Researcher: The target is the CinA C-terminal domain-containing protein from Aliivibrio fischeri.

Target sequence: MLGVPEELIEAFGAVSEPVVCAMVEGALKLSRADIVVAVSGVAGPGGGTAHKPVGTVCLAWGERQGGIRTDTFWFPGDRHAIRTAAITQGLLGVWEWVCKPALA

Starting nanobody, numbered sequentially along the chain: QVKLEESGGGLVQAGGSLRLSCAASGSIPHIYRMGWFRQAPGKEREFVADISVFVDLEYYADSVKGRFTIYRDNYKNTVYLQMNSLKPEDTAVYYCNARSFIRGRRYWGQGTQVTVSS

The predicted pose of the binder on its target:
């Protein structure tokens, strides 16, 4: 259990930038990892809404003592395509974080 | 928009204690960490401590570990910095800082002076 506050999920939904940000903070607390990625999304075929249609994916990346960034994507295709795209985007973000110099 | 109000600064003798408070108000749902930086005259602003708004995860600068404790009260959107065993080197303006996950933006308070006399 990552310790994400229930009221955060109630306020913004499980697929939201505040929730994935809290998931990163929880994972950093509970592990020895220096870099963490969290993902929450609507892969389908059901579960979408007008506001968060199937394909909506929120991602967060964080580094121990290095901050957190979030982003929201919409990925086309079926459940497999959406999940594959989300994983790929998550890993690309981790790669950029590891390889990116402290530029700004 | 985020407003940060600091309080609790002052003059204290070396070895003494102070507690700083920072209350956040306004549009704060995007704030994920709150904490403190300090700036002594003629020096760069430096990190002191911060804490997650969501979980009990705290970080401290090495120079304050074991002496300072950060903690939060989410009902009041307030973080506290308990500063014990104060040294003259701790003399600085202490700024509350809030971090946003939106574009990594930081928000700052006006600062509160802490002066530690020998």
């Amino acid at each position: 259990m990552l310790g994400v506050p229930e009221e955060l999920i109630e306020a913004f939904g499980a697929v939201s930038e505040p929730v994935v940000c809290a998931m990163v903070e929880g994972a950093l607390k509970l592990s020895r990892a220096d870099i963490v990625v969290a993902v929450s999304g609507v892969a389908g075929p059901g579960g979408g809404t007008a506001h968060k249609p199937v394909g909506t994916v929120c991602l967060a990346w964080g580094e121990r003592q290095g901050g957190i960034r979030t982003d929201t994507f919409w990925f086309p295709g079926d459940r497999h395509a959406i999940r594959t795209a989300a994983i790929t985007q998550g890993l690309l973000g981790v790669w950029e974080w590891v390889c990116k110099p402290a530029l700004a | 928009q985020v407003k940060l109000e600091e309080s609790g600064g002052g003059l204290v003798q070396a070895g003494g204690s102070l507690r700083l408070s920072c209350a956040a108000s306004g549009s704060i749902p995007h704030i994920y960490r709150m904490g403190w930086f300090r700036q002594a005259p003629g020096k760069e602003r430096e990190f002191v401590a911060d804490i997650s708004v969501f979980v009990d995860l705290e970080y401290y600068a090495d120079s304050v570990k074991g002496r300072f404790t950060i903690y939060r009260d989410n009902y009041k959107n307030t973080v506290y910095l308990q500063m014990n065993s104060l040294k003259p080197e701790d003399t600085a303006v202490y700024y509350c800082n809030a971090r946003s996950f939106i574009r990594g933006r930081r928000y700052w308070g006006q600062g509160t002076q802490v002066t530690v006399s020998s």

Modeller: Every structure and binding outcome here is a computed prediction, with no measured affinity behind it.

Researcher: The first candidate changes the binder's S to Y at position 52 and F to S at position 101. S52, in CDR2, hydrogen-bonds to target E25, while F101, in CDR3, rests against target E17, P18, C21 and T70. Should these replacements be avoided?

Modeller: As a pair, yes: predicted binding drops sharply, and no reliable binding arrangement emerges. Tyrosine may crowd E25, and serine cannot cover the surface that a phenyl ring does.

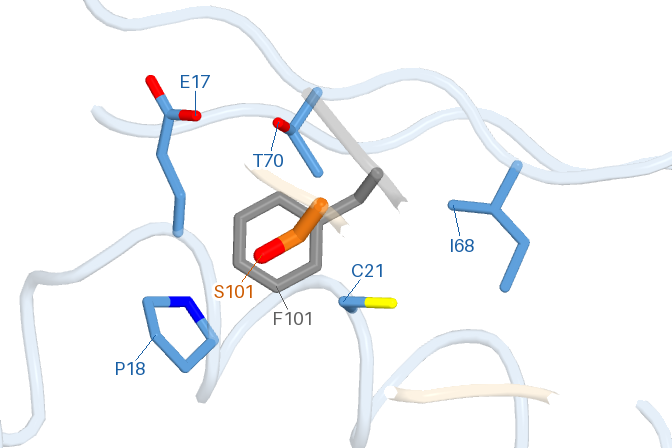
F to S at position 101, overlaid on the earlier pose near target E17, P18, C21 and T70, with the old side chain gray, the new one orange and target residues blue. In every panel, a dashed line is a polar contact in that particular model; some don't hold up in repeat predictions, and the text doesn't count them.

Researcher: Next, in CDR2, come F to Y at position 54 and D to G at position 56. F54 contacts target P5, L8, C21 and A22; D56 only grazes target K29. Do these impair binding?

Modeller: Yes, predicted binding is severely impaired, with no dependable pose. A hydroxyl may suit that nonpolar patch poorly, or glycine may loosen the loop.

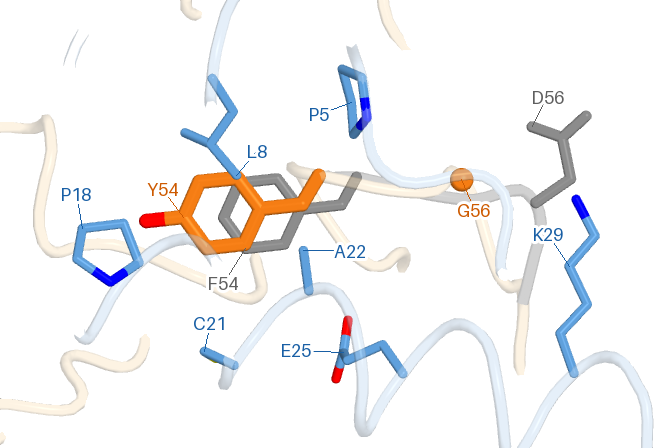
F to Y at position 54 and D to G at position 56, near target P5, L8, C21, A22 and K29.

Researcher: What happens to affinity with S to T at position 52 and Y to L at position 59? The serine bonds to target E25, and the CDR2 tyrosine lies against target R64 and Q65.

Modeller: Predicted affinity falls steeply, and the placement becomes uncertain. Threonine keeps a hydroxyl, but its extra methyl may not fit. Losing the tyrosine could also matter.

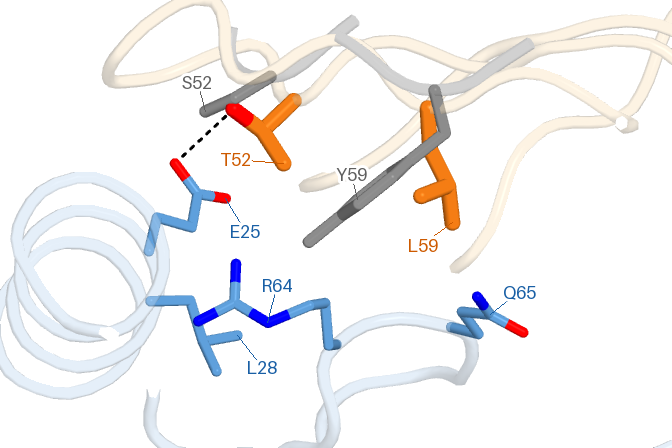
S to T at position 52 and Y to L at position 59, near target E25, R64 and Q65.

Researcher: Take S to L at position 52, the partner of target E25, with L to I at position 57, which touches the target's helical L28 and K29. How does this compare with the current lead?

Modeller: It fares far worse in the predictions and finds no convincing pose. Leucine cannot hydrogen-bond to E25 through its side chain. Three different pairs now suggest that position 52 needs to stay small and polar, though none isolates it.

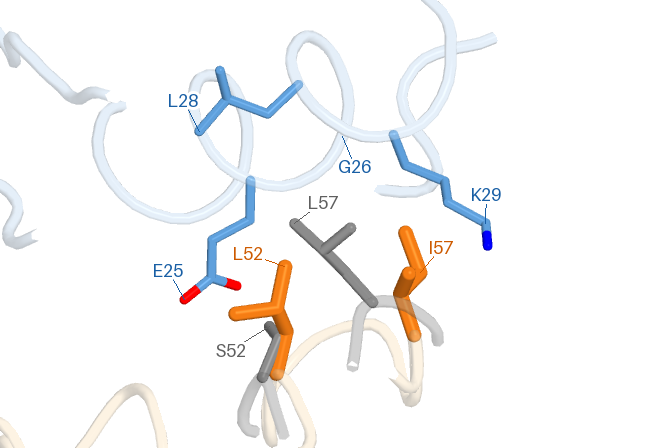
S to L at position 52 and L to I at position 57, near target E25, L28 and K29.

Researcher: In CDR3, R99 brushes target G66 and G67, and F101 covers target E17, P18, C21 and T70. Should R to M at position 99 with F to Y at position 101 be avoided?

Modeller: Not necessarily; the pair is predicted to be about neutral. Y101 keeps those contacts and adds a backbone hydrogen bond with T70, while M99 skims G67. Small gains and losses elsewhere may cancel. An aromatic ring apparently preserves the fit, but the starting design remains the current lead.

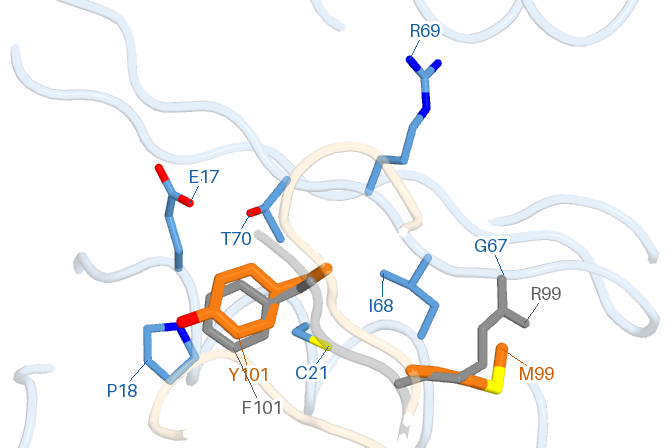
R to M at position 99 and F to Y at position 101, near target E17, P18, C21, G67 and T70.

Researcher: Do P to S at position 29 and V to I at position 55 impair binding? Binder P29, in CDR1, meets target F12, and V55, in CDR2, meets target E25, G26 and K29.

Modeller: No, they improve predicted binding, and both carry forward into the current lead. S29 still meets F12, while I55 keeps only E25. Binder Y32 gains contact with E25, F54 with P18, and F101 forms a backbone hydrogen bond with T70, though Y59 leaves R64 and Q65. The binder seems to settle differently, and neither replacement can take sole credit.

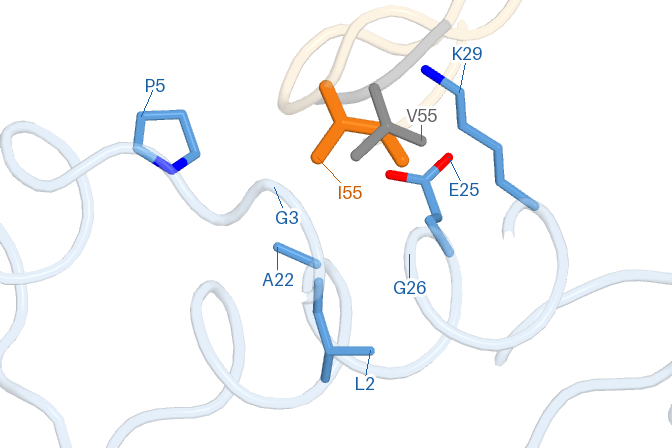
V to I at position 55, near target A22, E25, G26 and K29.

Researcher: What happens to affinity with F to W at position 101 and R to I at position 103? F101 has its four target contacts and that backbone bond; binder R103, also in CDR3, lightly touches target R69 and L103.

Modeller: Computed affinity falls heavily, with no trustworthy pose. The contacts don't explain why. Tryptophan retains aromatic character, so the branched, nonpolar isoleucine might be disturbing the loop.

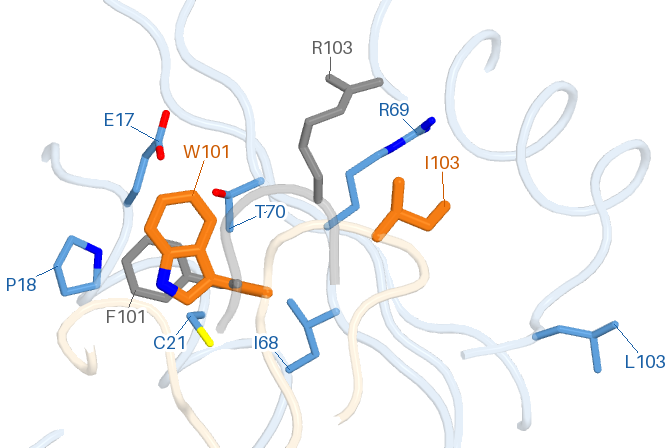
F to W at position 101 and R to I at position 103, near target P18, C21, R69, T70 and L103.

Researcher: How do Y to S at position 32 and S to G at position 100 fare? Y32, in CDR1, contacts target C21, E25 and I68 and hydrogen-bonds to the I68 backbone. S100 merely grazes I68.

Modeller: They are predicted to fare far worse, without a settled pose. Tyrosine spans a target helix and strand, and serine is probably too short to do so. Glycine may also slacken CDR3.

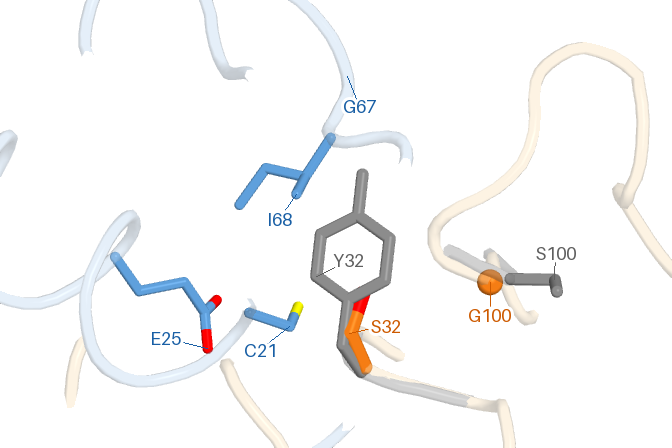
Y to S at position 32 and S to G at position 100, overlaid on the earlier pose near target C21, E25 and I68.

Researcher: Should R to W at position 103 with G to E at position 104 be avoided? Binder R103 skims target R69 and L103, and G104 skims target I68 and R69.

Modeller: Yes, predicted binding drops. W103 makes no lasting contact, and E104 only brushes R69 despite their opposite charges. The added bulk seems to buy nothing, and the loop may need glycine's flexibility.

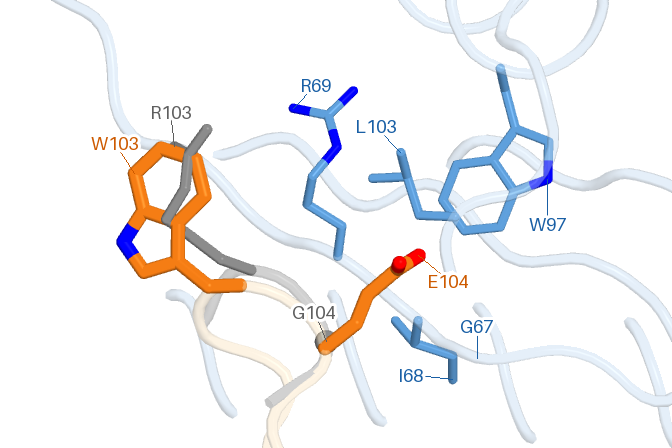
R to W at position 103 and G to E at position 104, near target I68, R69 and L103.

Researcher: Do F to A at position 54 and F to T at position 101 impair binding? F54 now covers target L8, P18, C21 and A22, and F101 adjoins it on P18 and C21.

Modeller: Yes, drastically in the predictions, leaving no credible pose. Shrinking both side chains probably strips away much of the hydrophobic contact with the target's helices.

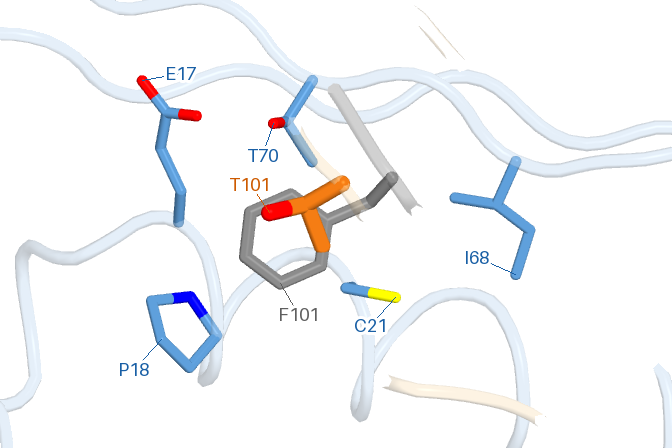
F to T at position 101, overlaid on the earlier pose near target E17, P18, C21 and T70.

Researcher: What happens to affinity with S to K at position 29, which touches target F12, and G to K at position 104, which brushes target I68 and R69?

Modeller: Predicted affinity plunges, and no clear pose remains. A charged lysine may be a poor neighbour for F12, and the other could be repelled by R69 or strain CDR3.

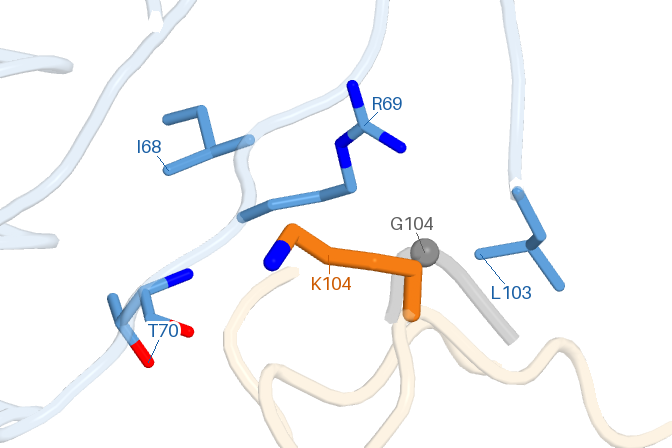
G to K at position 104, overlaid on the earlier pose near target I68, R69 and T70.

Researcher: Consider Y to G at position 32 and L to F at position 57. Y32 bridges target C21, E25 and I68, while L57 now contacts only target K29. How does this candidate compare?

Modeller: It is predicted to fare far worse, with an unresolved pose. Glycine removes the whole bridging side chain, which could be explanation enough, so we learn little about phenylalanine at 57.

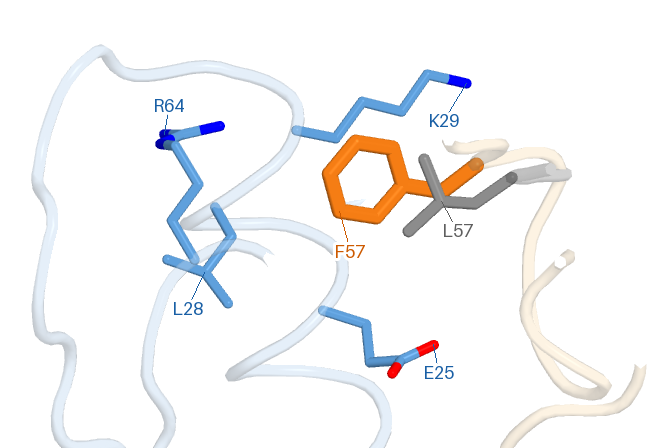
L to F at position 57, near target E25, L28 and K29.

Researcher: Should S to D at position 29 and Y to D at position 32 be avoided? These CDR1 residues touch target F12 and the C21, E25 and I68 group, respectively.

Modeller: Together, yes: modelled binding drops greatly, with no reliable placement. Aspartate at 32 lacks tyrosine's reach and would bring negative charge near E25. The one at 29 may sit poorly against nonpolar F12.

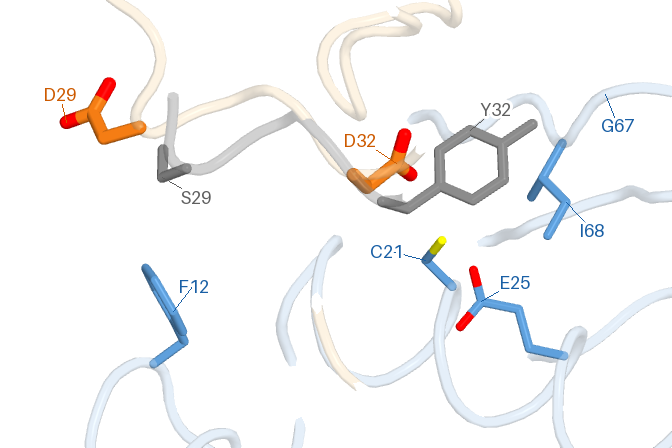
S to D at position 29 and Y to D at position 32, near target F12, C21, E25 and I68.

Researcher: Do R to G at position 33 and G to T at position 104 impair binding? R33, in CDR1, forms a salt bridge with target E25; G104 sits lightly against target I68 and R69.

Modeller: Yes, predicted binding is badly impaired, and the pose is uncertain. Depriving E25 of its positive partner is a likely cause, although branched threonine could also constrain CDR3.

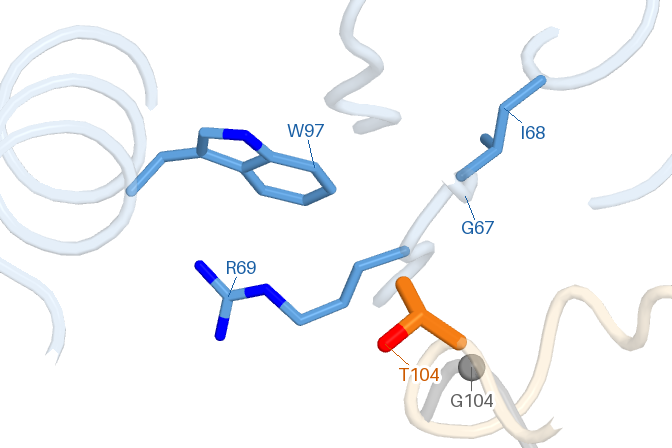
G to T at position 104, near target G67, I68 and R69.

Researcher: What happens to affinity with L to W at position 57 and R to H at position 103? The leucine contacts target K29, and the arginine grazes target R69 and L103.

Modeller: Predicted affinity rises, and the current lead takes on both replacements. W57 spreads over E25, L28 and K29, while H103 just brushes R69. The broad indole ring plausibly covers more of the helix, but removing a positive charge near R69 could help too.

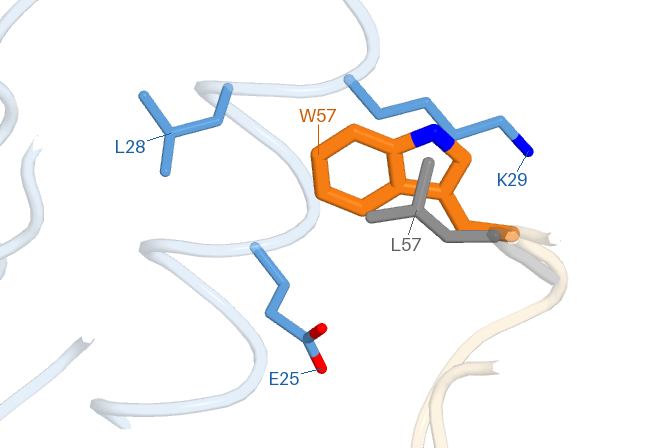
L to W at position 57, near target E25, L28 and K29.

Researcher: How does W to S at position 57 with S to V at position 100 compare? W57 covers target E25, L28 and K29, and S100 has marginal contact with target I68.

Modeller: It fares far worse in the predictions. S57 only skims K29, V100 stays marginal on I68, and binder S29 loses target F12. That supports a role for a large side chain at 57, though valine may contribute to the loss.

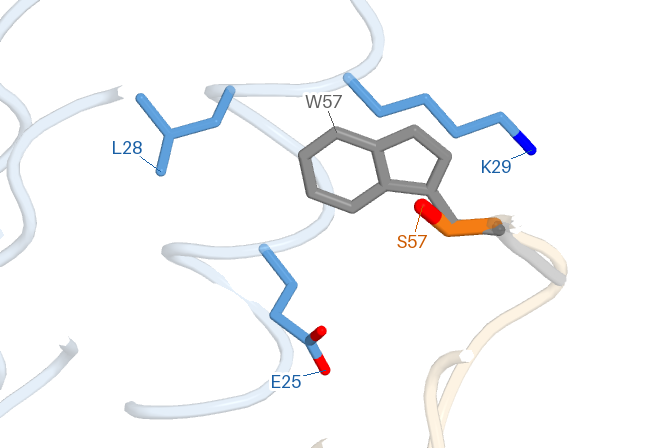
W to S at position 57, near target E25, L28 and K29.

Researcher: Should R to Y at position 99 and G to S at position 104 be avoided? R99 brushes target G66 and G67, and G104 brushes target I68 and R69.

Modeller: Yes, predicted binding drops. Neither new residue keeps a consistent target contact. The old contacts are too faint to explain much, so altered CDR3 shape may be responsible.

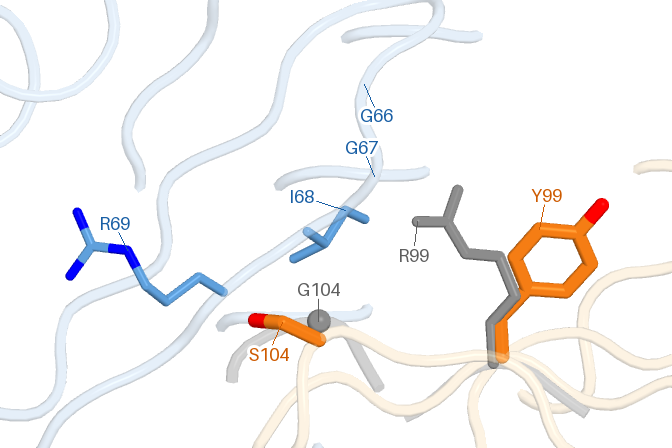
R to Y at position 99 and G to S at position 104, near target G66, G67, I68 and R69.

Researcher: Do F to L at position 54 and F to W at position 101 impair binding? F54 lies on target L8, P18, C21 and A22, and F101 on target E17, P18, C21 and T70.

Modeller: No, predicted binding is left about intact, and the current lead stays. L54 keeps all but P18, and W101 keeps all four contacts and the backbone bond, though binder S29 loses F12. Both sites seem to accept another sizeable hydrophobic residue. This points toward isoleucine at 103 in the earlier candidate containing W101, although the backgrounds differ.

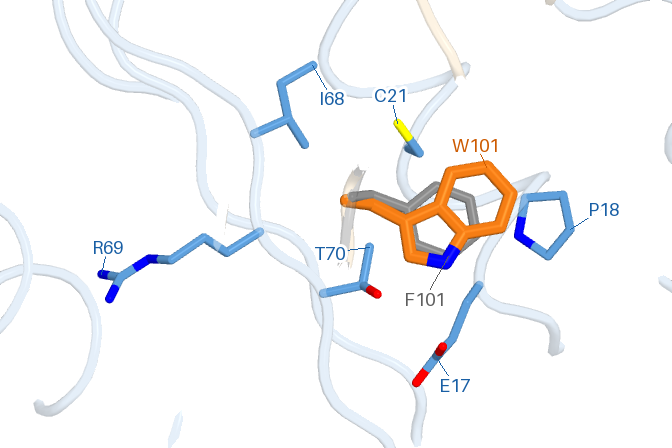
F to W at position 101, near target E17, P18, C21 and T70.

Researcher: What happens to affinity with S to K at position 52, which hydrogen-bonds to target E25, and G to N at position 104, which grazes target I68 and R69?

Modeller: Computed affinity falls sharply, with no dependable pose. Lysine complements E25 in charge but may be too long for the space. Losing glycine may add to the damage.

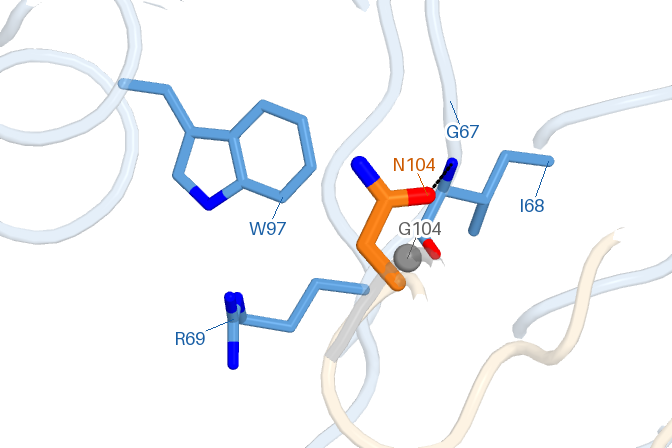
G to N at position 104, near target G67, I68 and R69.

Researcher: Which design comes out best overall?

Modeller: The one with P to S at position 29, V to I at position 55, L to W at position 57 and R to H at position 103. It is predicted to bind far better than the start, with a confidently modelled interface.

Its sequence is: QVKLEESGGGLVQAGGSLRLSCAASGSISHIYRMGWFRQAPGKEREFVADISVFIDWEYYADSVKGRFTIYRDNYKNTVYLQMNSLKPEDTAVYYCNARSFIHGRRYWGQGTQVTVSS

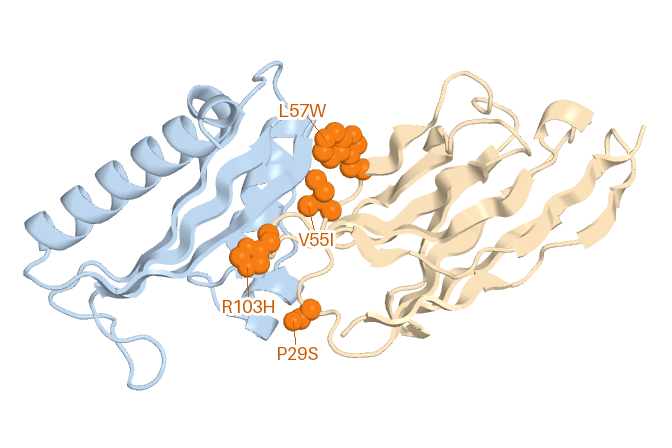
The whole final complex, with the target pale blue, the binder pale orange and side chains that differ from the start as orange spheres.

Researcher: What does this target want from a binder?

Modeller: The predictions favor hydrophobic cover over its helices, anchored by a few polar bonds. Binder position 54 suits phenylalanine or leucine against target L8, C21 and A22. Position 101 suits an aromatic ring over P18 and C21, with its backbone bonded to T70. Tryptophan at 57 covers E25, L28 and K29, and tyrosine at 32 links the helix to the I68 backbone. Target E25 is best served by arginine at 33 and a small serine at 52. Serine at 29, isoleucine at 55 and histidine at 103 accompany the gains.

The predictions disfavor small residues at 32, 33, 54, 57 and 101, anything larger than serine at 52, charge at 29, and giving up glycine at 104. Because every replacement comes paired with another, these preferences for individual positions remain inferences.